A proline sits in the middle of this site, presenting its nonpolar ring from a helix that also carries threonines and arginines. It belongs to an HTH rpiR-type domain-containing protein from Ramlibacter, the target of a 67-residue minibinder.

Target sequence: MLDRIRSMGPRLPPAERRVGELALKDPAAFSRWPVSEIAKRSGVSTPTVVRFCRSLGYDGLTDLKERLARMTSTEPPHGR

Starting binder: SNLFIDKRIENKIISKLRVFKKKGEPSEGLLLERGIILFMDLTGYNDGNDEKDKLVVEIIKNIIKKV

Folding the sequences together gives this model.
């Protein structure tokens, strides 16, 4: 997951690249933010966030967030 | 270009979002994401600029009000 973001990053349009940089900086926060918060923090439109996910081969942000949440957890916290 | 959408496409998005809403009680952010995905798939909207993207977001937000 994160390796795909790193390898694809230089090939993405500048706006999609900013989304990828945010994801690499704080994957756990990225996995919890709504699409609008990701767009705001990345300085991009909401459709650009969707394009980013599709460029990486995911259906959308929900699919990507599920994979990121699994990758960032060494021990899942109890309390869900 | 106008902020309106073909009624047949709009109704299809409304119908699919209503099904999606019933199954999982999604947040507003999840509905917005799903709506944008449906719009892109049904209309072929792949590349846009910031202004066109803002119009698409407003279209989807208005559709969600009807869901």
């Amino acid at each position: 997951m994160l390796d795909r973001i790193r390898s694809m990053g230089p090939r993405l349009p500048p706006a999609e690249r900013r989304v990828g940089e945010l994801a690499l900086k704080d994957p756990a926060a990225f996995s919890r933010w709504p699409v609008s918060e990701i767009a705001k923090r990345s300085g991009v439109s909401t459709p650009t966030v969707v394009r980013f996910c599709r460029s990486l081969g995911y259906d959308g942000l929900t699919d990507l967030k599920e994979r990121l949440a699994r990758m960032t957890s060494t021990e899942p916290p109890h309390g869900r | 270009s106008n902020l309106f959408i073909d009624k047949r496409i709009e109704n299809k998005i409304i119908s699919k979002l209503r099904v999606f809403k019933k199954k999982g009680e999604p947040s507003e952010g999840l509905l917005l994401e799903r709506g944008i995905i449906l719009f892109m798939d049904l209309t072929g909207y792949n590349d846009g600029n910031d202004e066109k993207d803002k119009l698409v977001v407003e279209i989807i937000k208005n559709i969600i009000k009807k869901v």

All structures and binding changes here come from computation on predicted interfaces, not from measurement. Each mutant is built on the template, the best design so far, and compared with it. Substitutions made together share the outcome.

What does D41E + Y45F + D47N do? Binder Asp41, in helix 2, forms a salt bridge with target Arg54, while loop residues Tyr45 and Asp47 graze target Arg51.

Prediction: The mutant ranks lower. Glu41 keeps the salt bridge and both loop positions stay peripheral, so the contacts leave the decline unexplained.

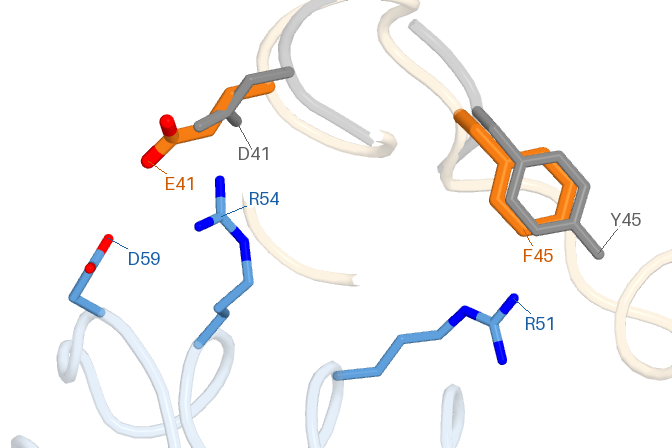
D41E and Y45F near target Arg51 and Arg54, with old side chains gray, new ones orange and target residues blue. In every panel, a dashed line is a polar contact in that particular model; the text follows the consensus of the predictions, so the two can differ.

How does I36V + G48P + D53S fare? Binder Ile36 rests against target Thr46, Pro47 and Val50, and loop residue Gly48 skims target Arg51. Binder Asp53, in helix 3, contacts target Ser45 and Pro47 and forms a salt bridge with Arg51.

Prediction: The effect is positive, and this mutant becomes the template. Val36 gives up target Val50 and Ser53 retains only Pro47, but Pro48 settles against target Pro13 and Arg51. Binder Asn46 gains a side-chain hydrogen bond to that arginine. A stiffer, better-seated loop may outweigh the lost salt bridge.

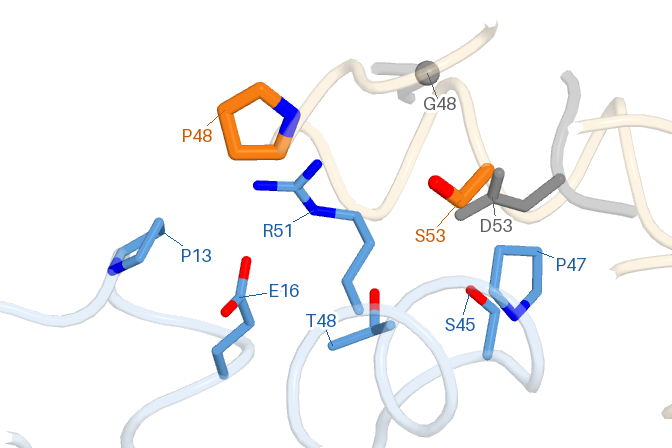
D53S and G48P beside target Pro13, Pro47 and Arg51.

What follows from I37D + N46Q? Binder Ile37 lies against target Val50, and loop residue Asn46 hydrogen-bonds to target Arg51 through backbone and side chain.

Prediction: The calculation strongly disfavors the pair and finds no reliable binding arrangement. Placing a charge beside a nonpolar valine could be costly, as could lengthening the amide that meets the arginine.

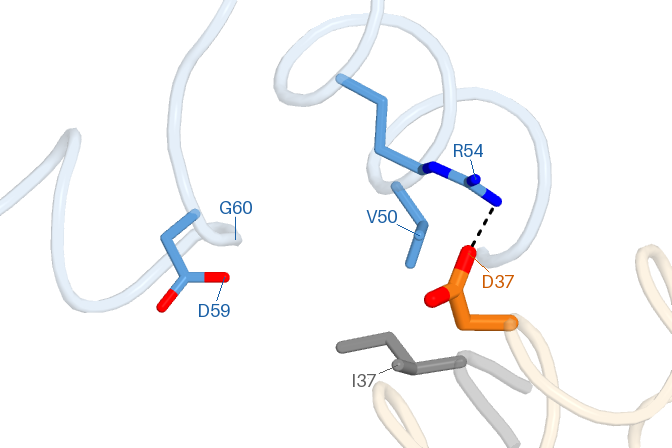
I37D with target Val50 and Arg54.

Where does G29D + V57Y rank? Binder Gly29, in helix 2, just reaches target Val35, and Val57, in helix 3, leans on target Pro47.

Prediction: It ranks higher and becomes the template. Asp29 contacts target Pro34 and Val35 and hydrogen-bonds to the backbone and side chain of Ser36. Tyr57 spans target Thr46 and Pro47, while binder Val36 trades Thr46 for Val50. Both larger side chains plausibly engage underused surface.

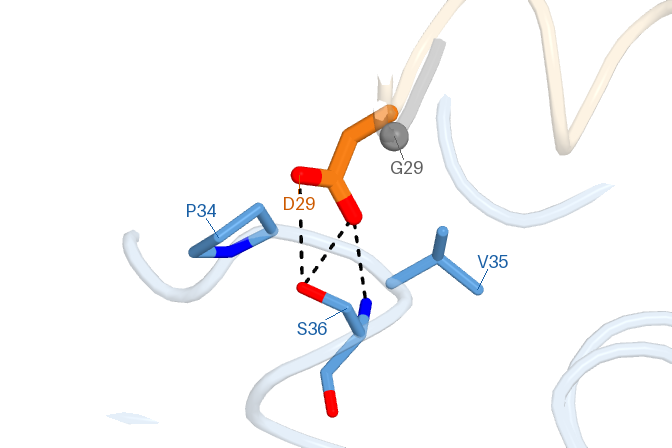
G29D alongside target Pro34, Val35 and Ser36.

What happens with N46D + D47E? In the binder's loop, Asn46 hydrogen-bonds to target Arg51, which Asp47 only brushes.

Prediction: The mutant is expected to bind more weakly. Asp46 forms a salt bridge with the arginine but loses the hydrogen bonds, suggesting that geometry may matter more here than opposite charge.

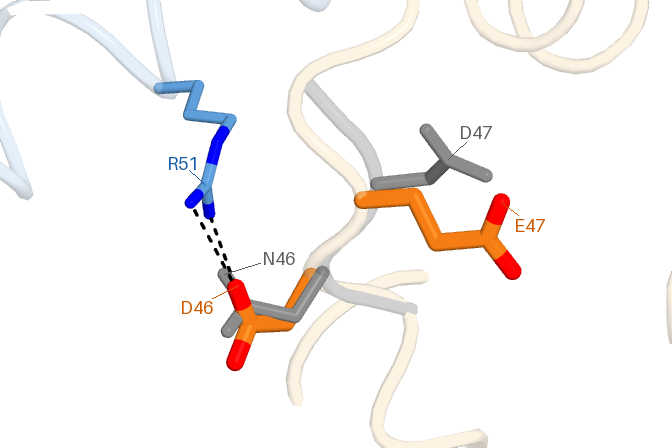
N46D and D47E around target Arg51.

How does D47E + S53T + K54E compare? Binder Ser53 sits against target Pro47, while binder Asp47 and Lys54 lightly touch target Arg51 and Ser45, respectively.

Prediction: It ranks far lower. Thr53 and the backbone of Glu47 hydrogen-bond to target Arg51, but binder Asp50 loses its contact with target Val44 and its hydrogen bonds to Ser45. That anchor is probably worth more than the additions.

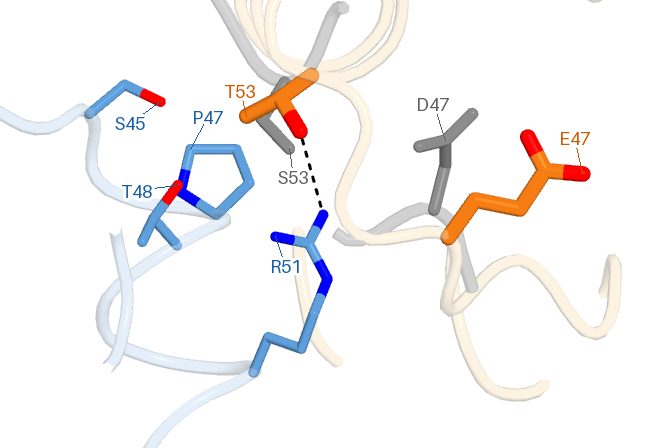
S53T and D47E near target Ser45, Pro47 and Arg51.

What is the effect of N46Q + D50T + S53D? Binder Asn46 bonds to target Arg51, and Ser53 meets target Pro47. Binder Asp50, in helix 3, touches target Val44 and hydrogen-bonds to Ser45 and Thr48.

Prediction: The computed effect is negative. Asp53 gains a hydrogen bond to target Thr48 and a salt bridge to Arg51, but Gln46 and Thr50 scarcely reach the target. The new bonds apparently fail to replace those lost.

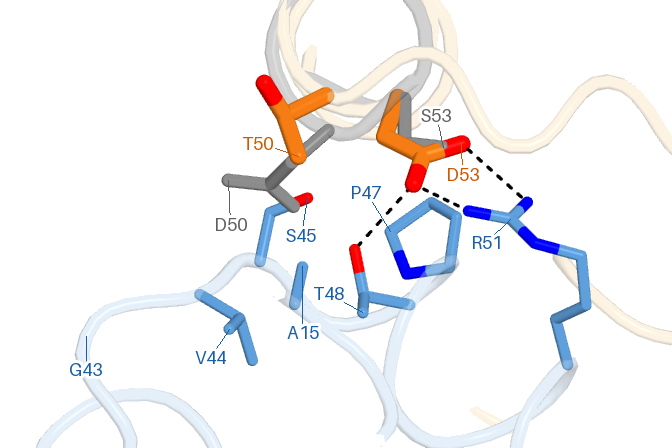
S53D and D50T facing target Ser45, Thr48 and Arg51.

What comes of L32Y + E33D? In helix 2, binder Leu32 rests on target Thr46, while Glu33 hydrogen-bonds to the backbone of target Leu61 and Thr62 and to the Thr62 side chain.

Prediction: These substitutions are predicted to diminish binding sharply, and no dependable pose emerges. Aspartate may be too short to reach that backbone, and tyrosine may fit poorly in the leucine's place.

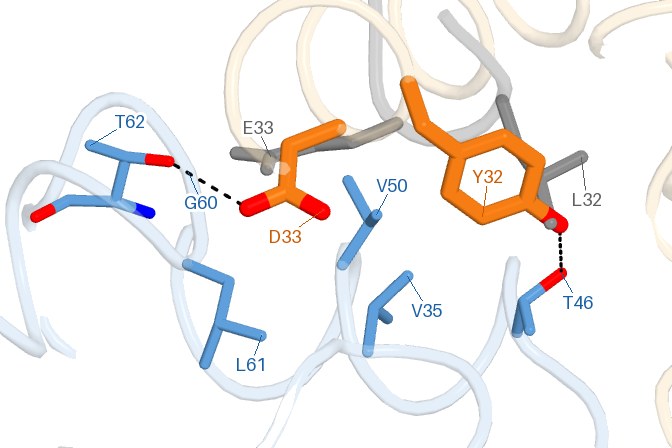
E33D and L32Y with target Thr46, Leu61 and Thr62.

How does the calculation treat D29F + I37E? Binder Asp29 engages target Pro34, Val35 and Ser36, while Ile37 now merely borders target Val50, Arg54, Asp59 and Gly60.

Prediction: The mutant is heavily disfavored. Phe29 touches target Pro34 and Ser36 without hydrogen bonds, Glu37 meets target Arg54 without a salt bridge, and binder Leu32 leaves target Thr46. Losing the polar anchor at Ser36 likely contributes.

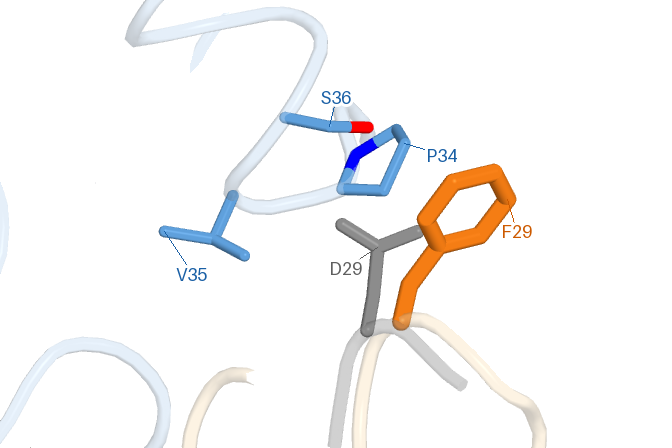
D29F beside target Pro34, Val35 and Ser36.

What does L32M + N46D + D47W do? Binder Leu32 contacts target Thr46, while binder Asn46 bonds to target Arg51 and Asp47 grazes it.

Prediction: Much weaker binding is expected. Met32 keeps the threonine contact and Trp47 lies against the arginine, but Asp46 loses the hydrogen bonds, and binder Met40 and Ser53 come off target Pro47. The altered loop may unsettle the central packing.

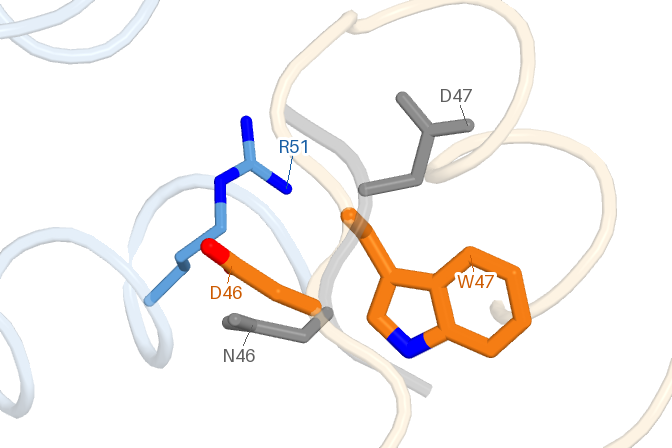
D47W and N46D next to target Arg51.

Where does L30V + I37R + V56M land? Binder Leu30 and Ile37 sit at the fringe, near target Thr62 and Arg54, respectively, and binder Val56 rests on target Pro47.

Prediction: It ranks below the template. Met56 keeps the proline contact, Val30 has no lasting partner, and Arg37 brings positive charge close to target Arg54. Repulsion may contribute, along with binder Leu32 slipping off target Thr46.

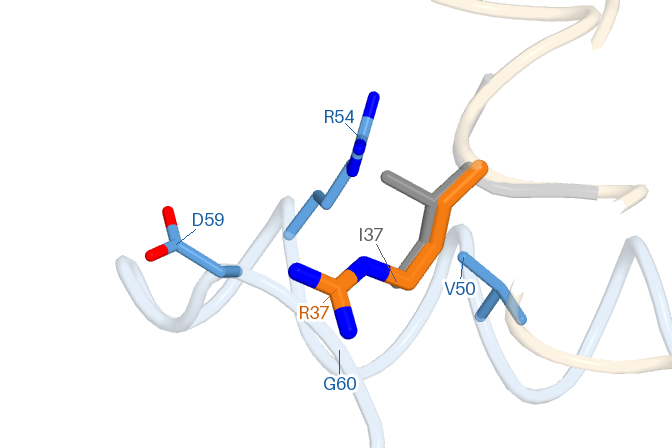
I37R near target Val50, Arg54 and Asp59.

What results from L32T + E33M? Binder Leu32 meets target Thr46, and Glu33 hydrogen-bonds to target Leu61 and Thr62.

Prediction: The modelled effect is strongly negative. The binder shifts, Thr32 makes no consistent contact, and Met33 only touches target Leu61. Methionine has length but no carboxylate, which suggests that reach alone is insufficient.

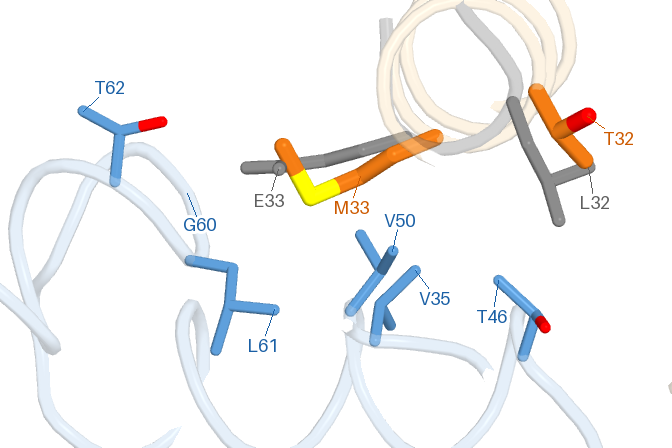
E33M and L32T beside target Thr46, Leu61 and Thr62.

How does E33Q + I37F + D47E fare? Binder Glu33 bonds to target Leu61 and Thr62, while binder Ile37 and Asp47 skim target Val50 and Arg51, respectively.

Prediction: The mutant ranks far lower and cannot be placed with confidence. Glutamine resembles glutamate in shape, so the missing charge may matter, although the other substitutions could also be responsible.

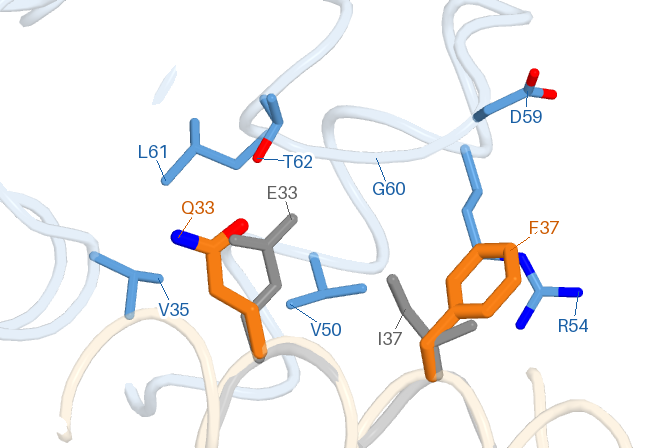
E33Q and I37F with target Val50, Leu61 and Thr62.

What follows from I37T + N46H + D50E? Binder Ile37 borders target Val50, Asn46 bonds to target Arg51, and Asp50 engages target Val44, Ser45 and Thr48.

Prediction: The combination is predicted to diminish binding. Glu50 preserves the aspartate's contacts and Thr37 stays marginal, but His46 loses the bonds to the arginine and binder Ser53 leaves target Pro47. Those losses are the likelier cause.

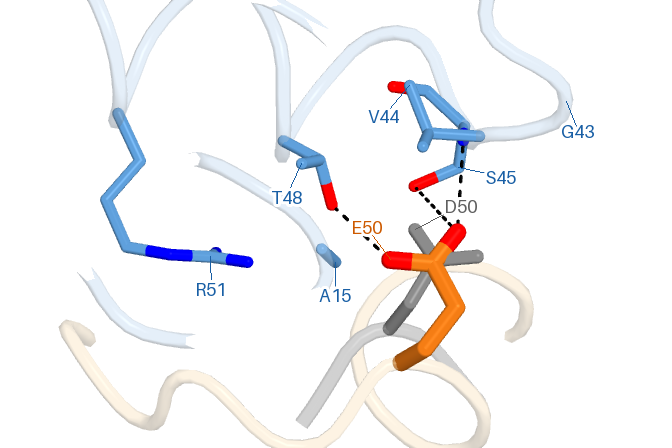
D50E facing target Val44, Ser45 and Thr48.

What happens with L32Y + E33N + N46G? Binder Leu32 touches target Thr46, Glu33 bonds to target Leu61 and Thr62, and Asn46 bonds to target Arg51.

Prediction: The calculation disfavors it by a wide margin, leaving its placement uncertain. Disturbing helix 2 and the loop together may remove too much support.

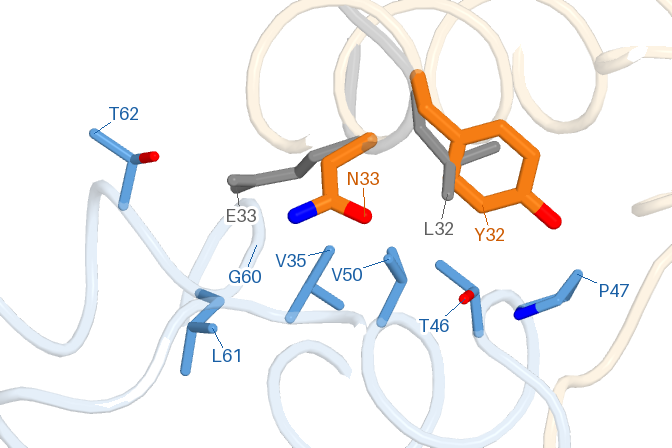
E33N and L32Y, overlaid on the template's pose, near target Thr46, Leu61 and Thr62.

How does D29E + P48G + S53D compare? Binder Asp29 bonds to target Ser36, Pro48 lies against target Pro13 and Arg51, and Ser53 touches target Pro47.

Prediction: It is expected to bind far more weakly. Glu29 adds a hydrogen bond to the backbone of target Val35, and Asp53 bonds to target Thr48 and Arg51. However, Gly48 loses the proline's packing, binder Asp50 releases target Val44 and the Ser45 backbone, and binder Leu32 leaves target Thr46. A looser loop and weakened anchor may outweigh the gains.

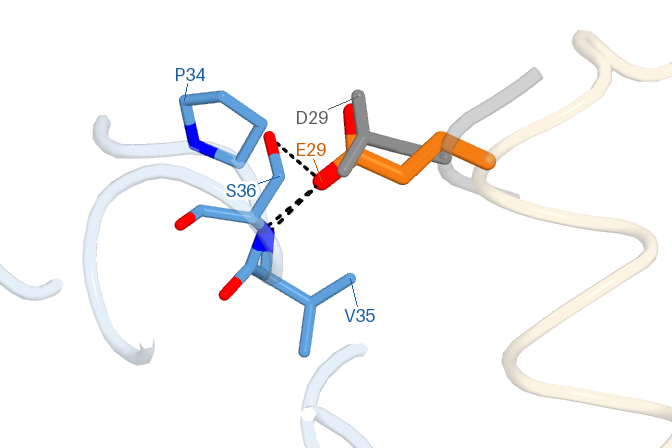
D29E alongside target Pro34, Val35 and Ser36.

The best design carries G29D + I36V + G48P + D53S + V57Y. It is predicted to bind far more tightly than the starting binder, with a confidently modelled interface.

Final binder: SNLFIDKRIENKIISKLRVFKKKGEPSEDLLLERGVILFMDLTGYNDPNDEKSKLVYEIIKNIIKKV

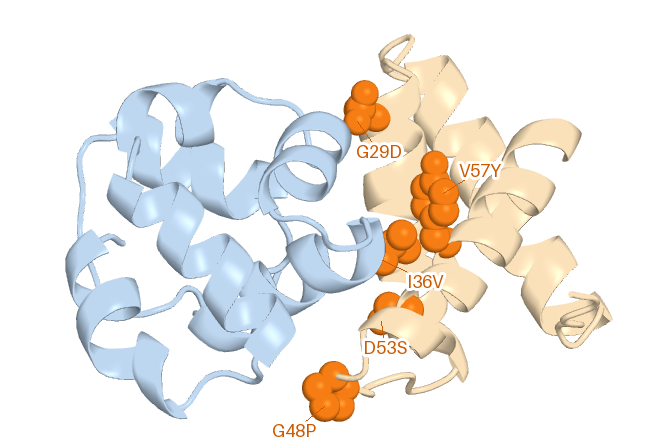
The whole final complex, with the target pale blue, the binder pale orange and side chains changed from the start as orange spheres.

The predictions favor a binder that covers target Thr46, Pro47 and Val50 with mostly nonpolar side chains: Leu32, Val36, Met40, Val56 and Tyr57, beside a small Ser53. Around this patch, they favor carboxylates that hydrogen-bond to backbone and hydroxyl groups, with Asp29 at target Ser36, Glu33 at target Leu61 and Thr62, and Asp50 at target Ser45 and Thr48. The binder's neutral Asn46 and rigid Pro48 hold target Arg51, while Asp41 pairs with target Arg54.

Although no substitution is tested alone, the calculations argue against replacing binder Leu32, Glu33, Ile37 or Asn46, or putting positive charge beside target Arg54. They also disfavor new bonds to target Arg51 that cost the final design its existing hydrogen bonds.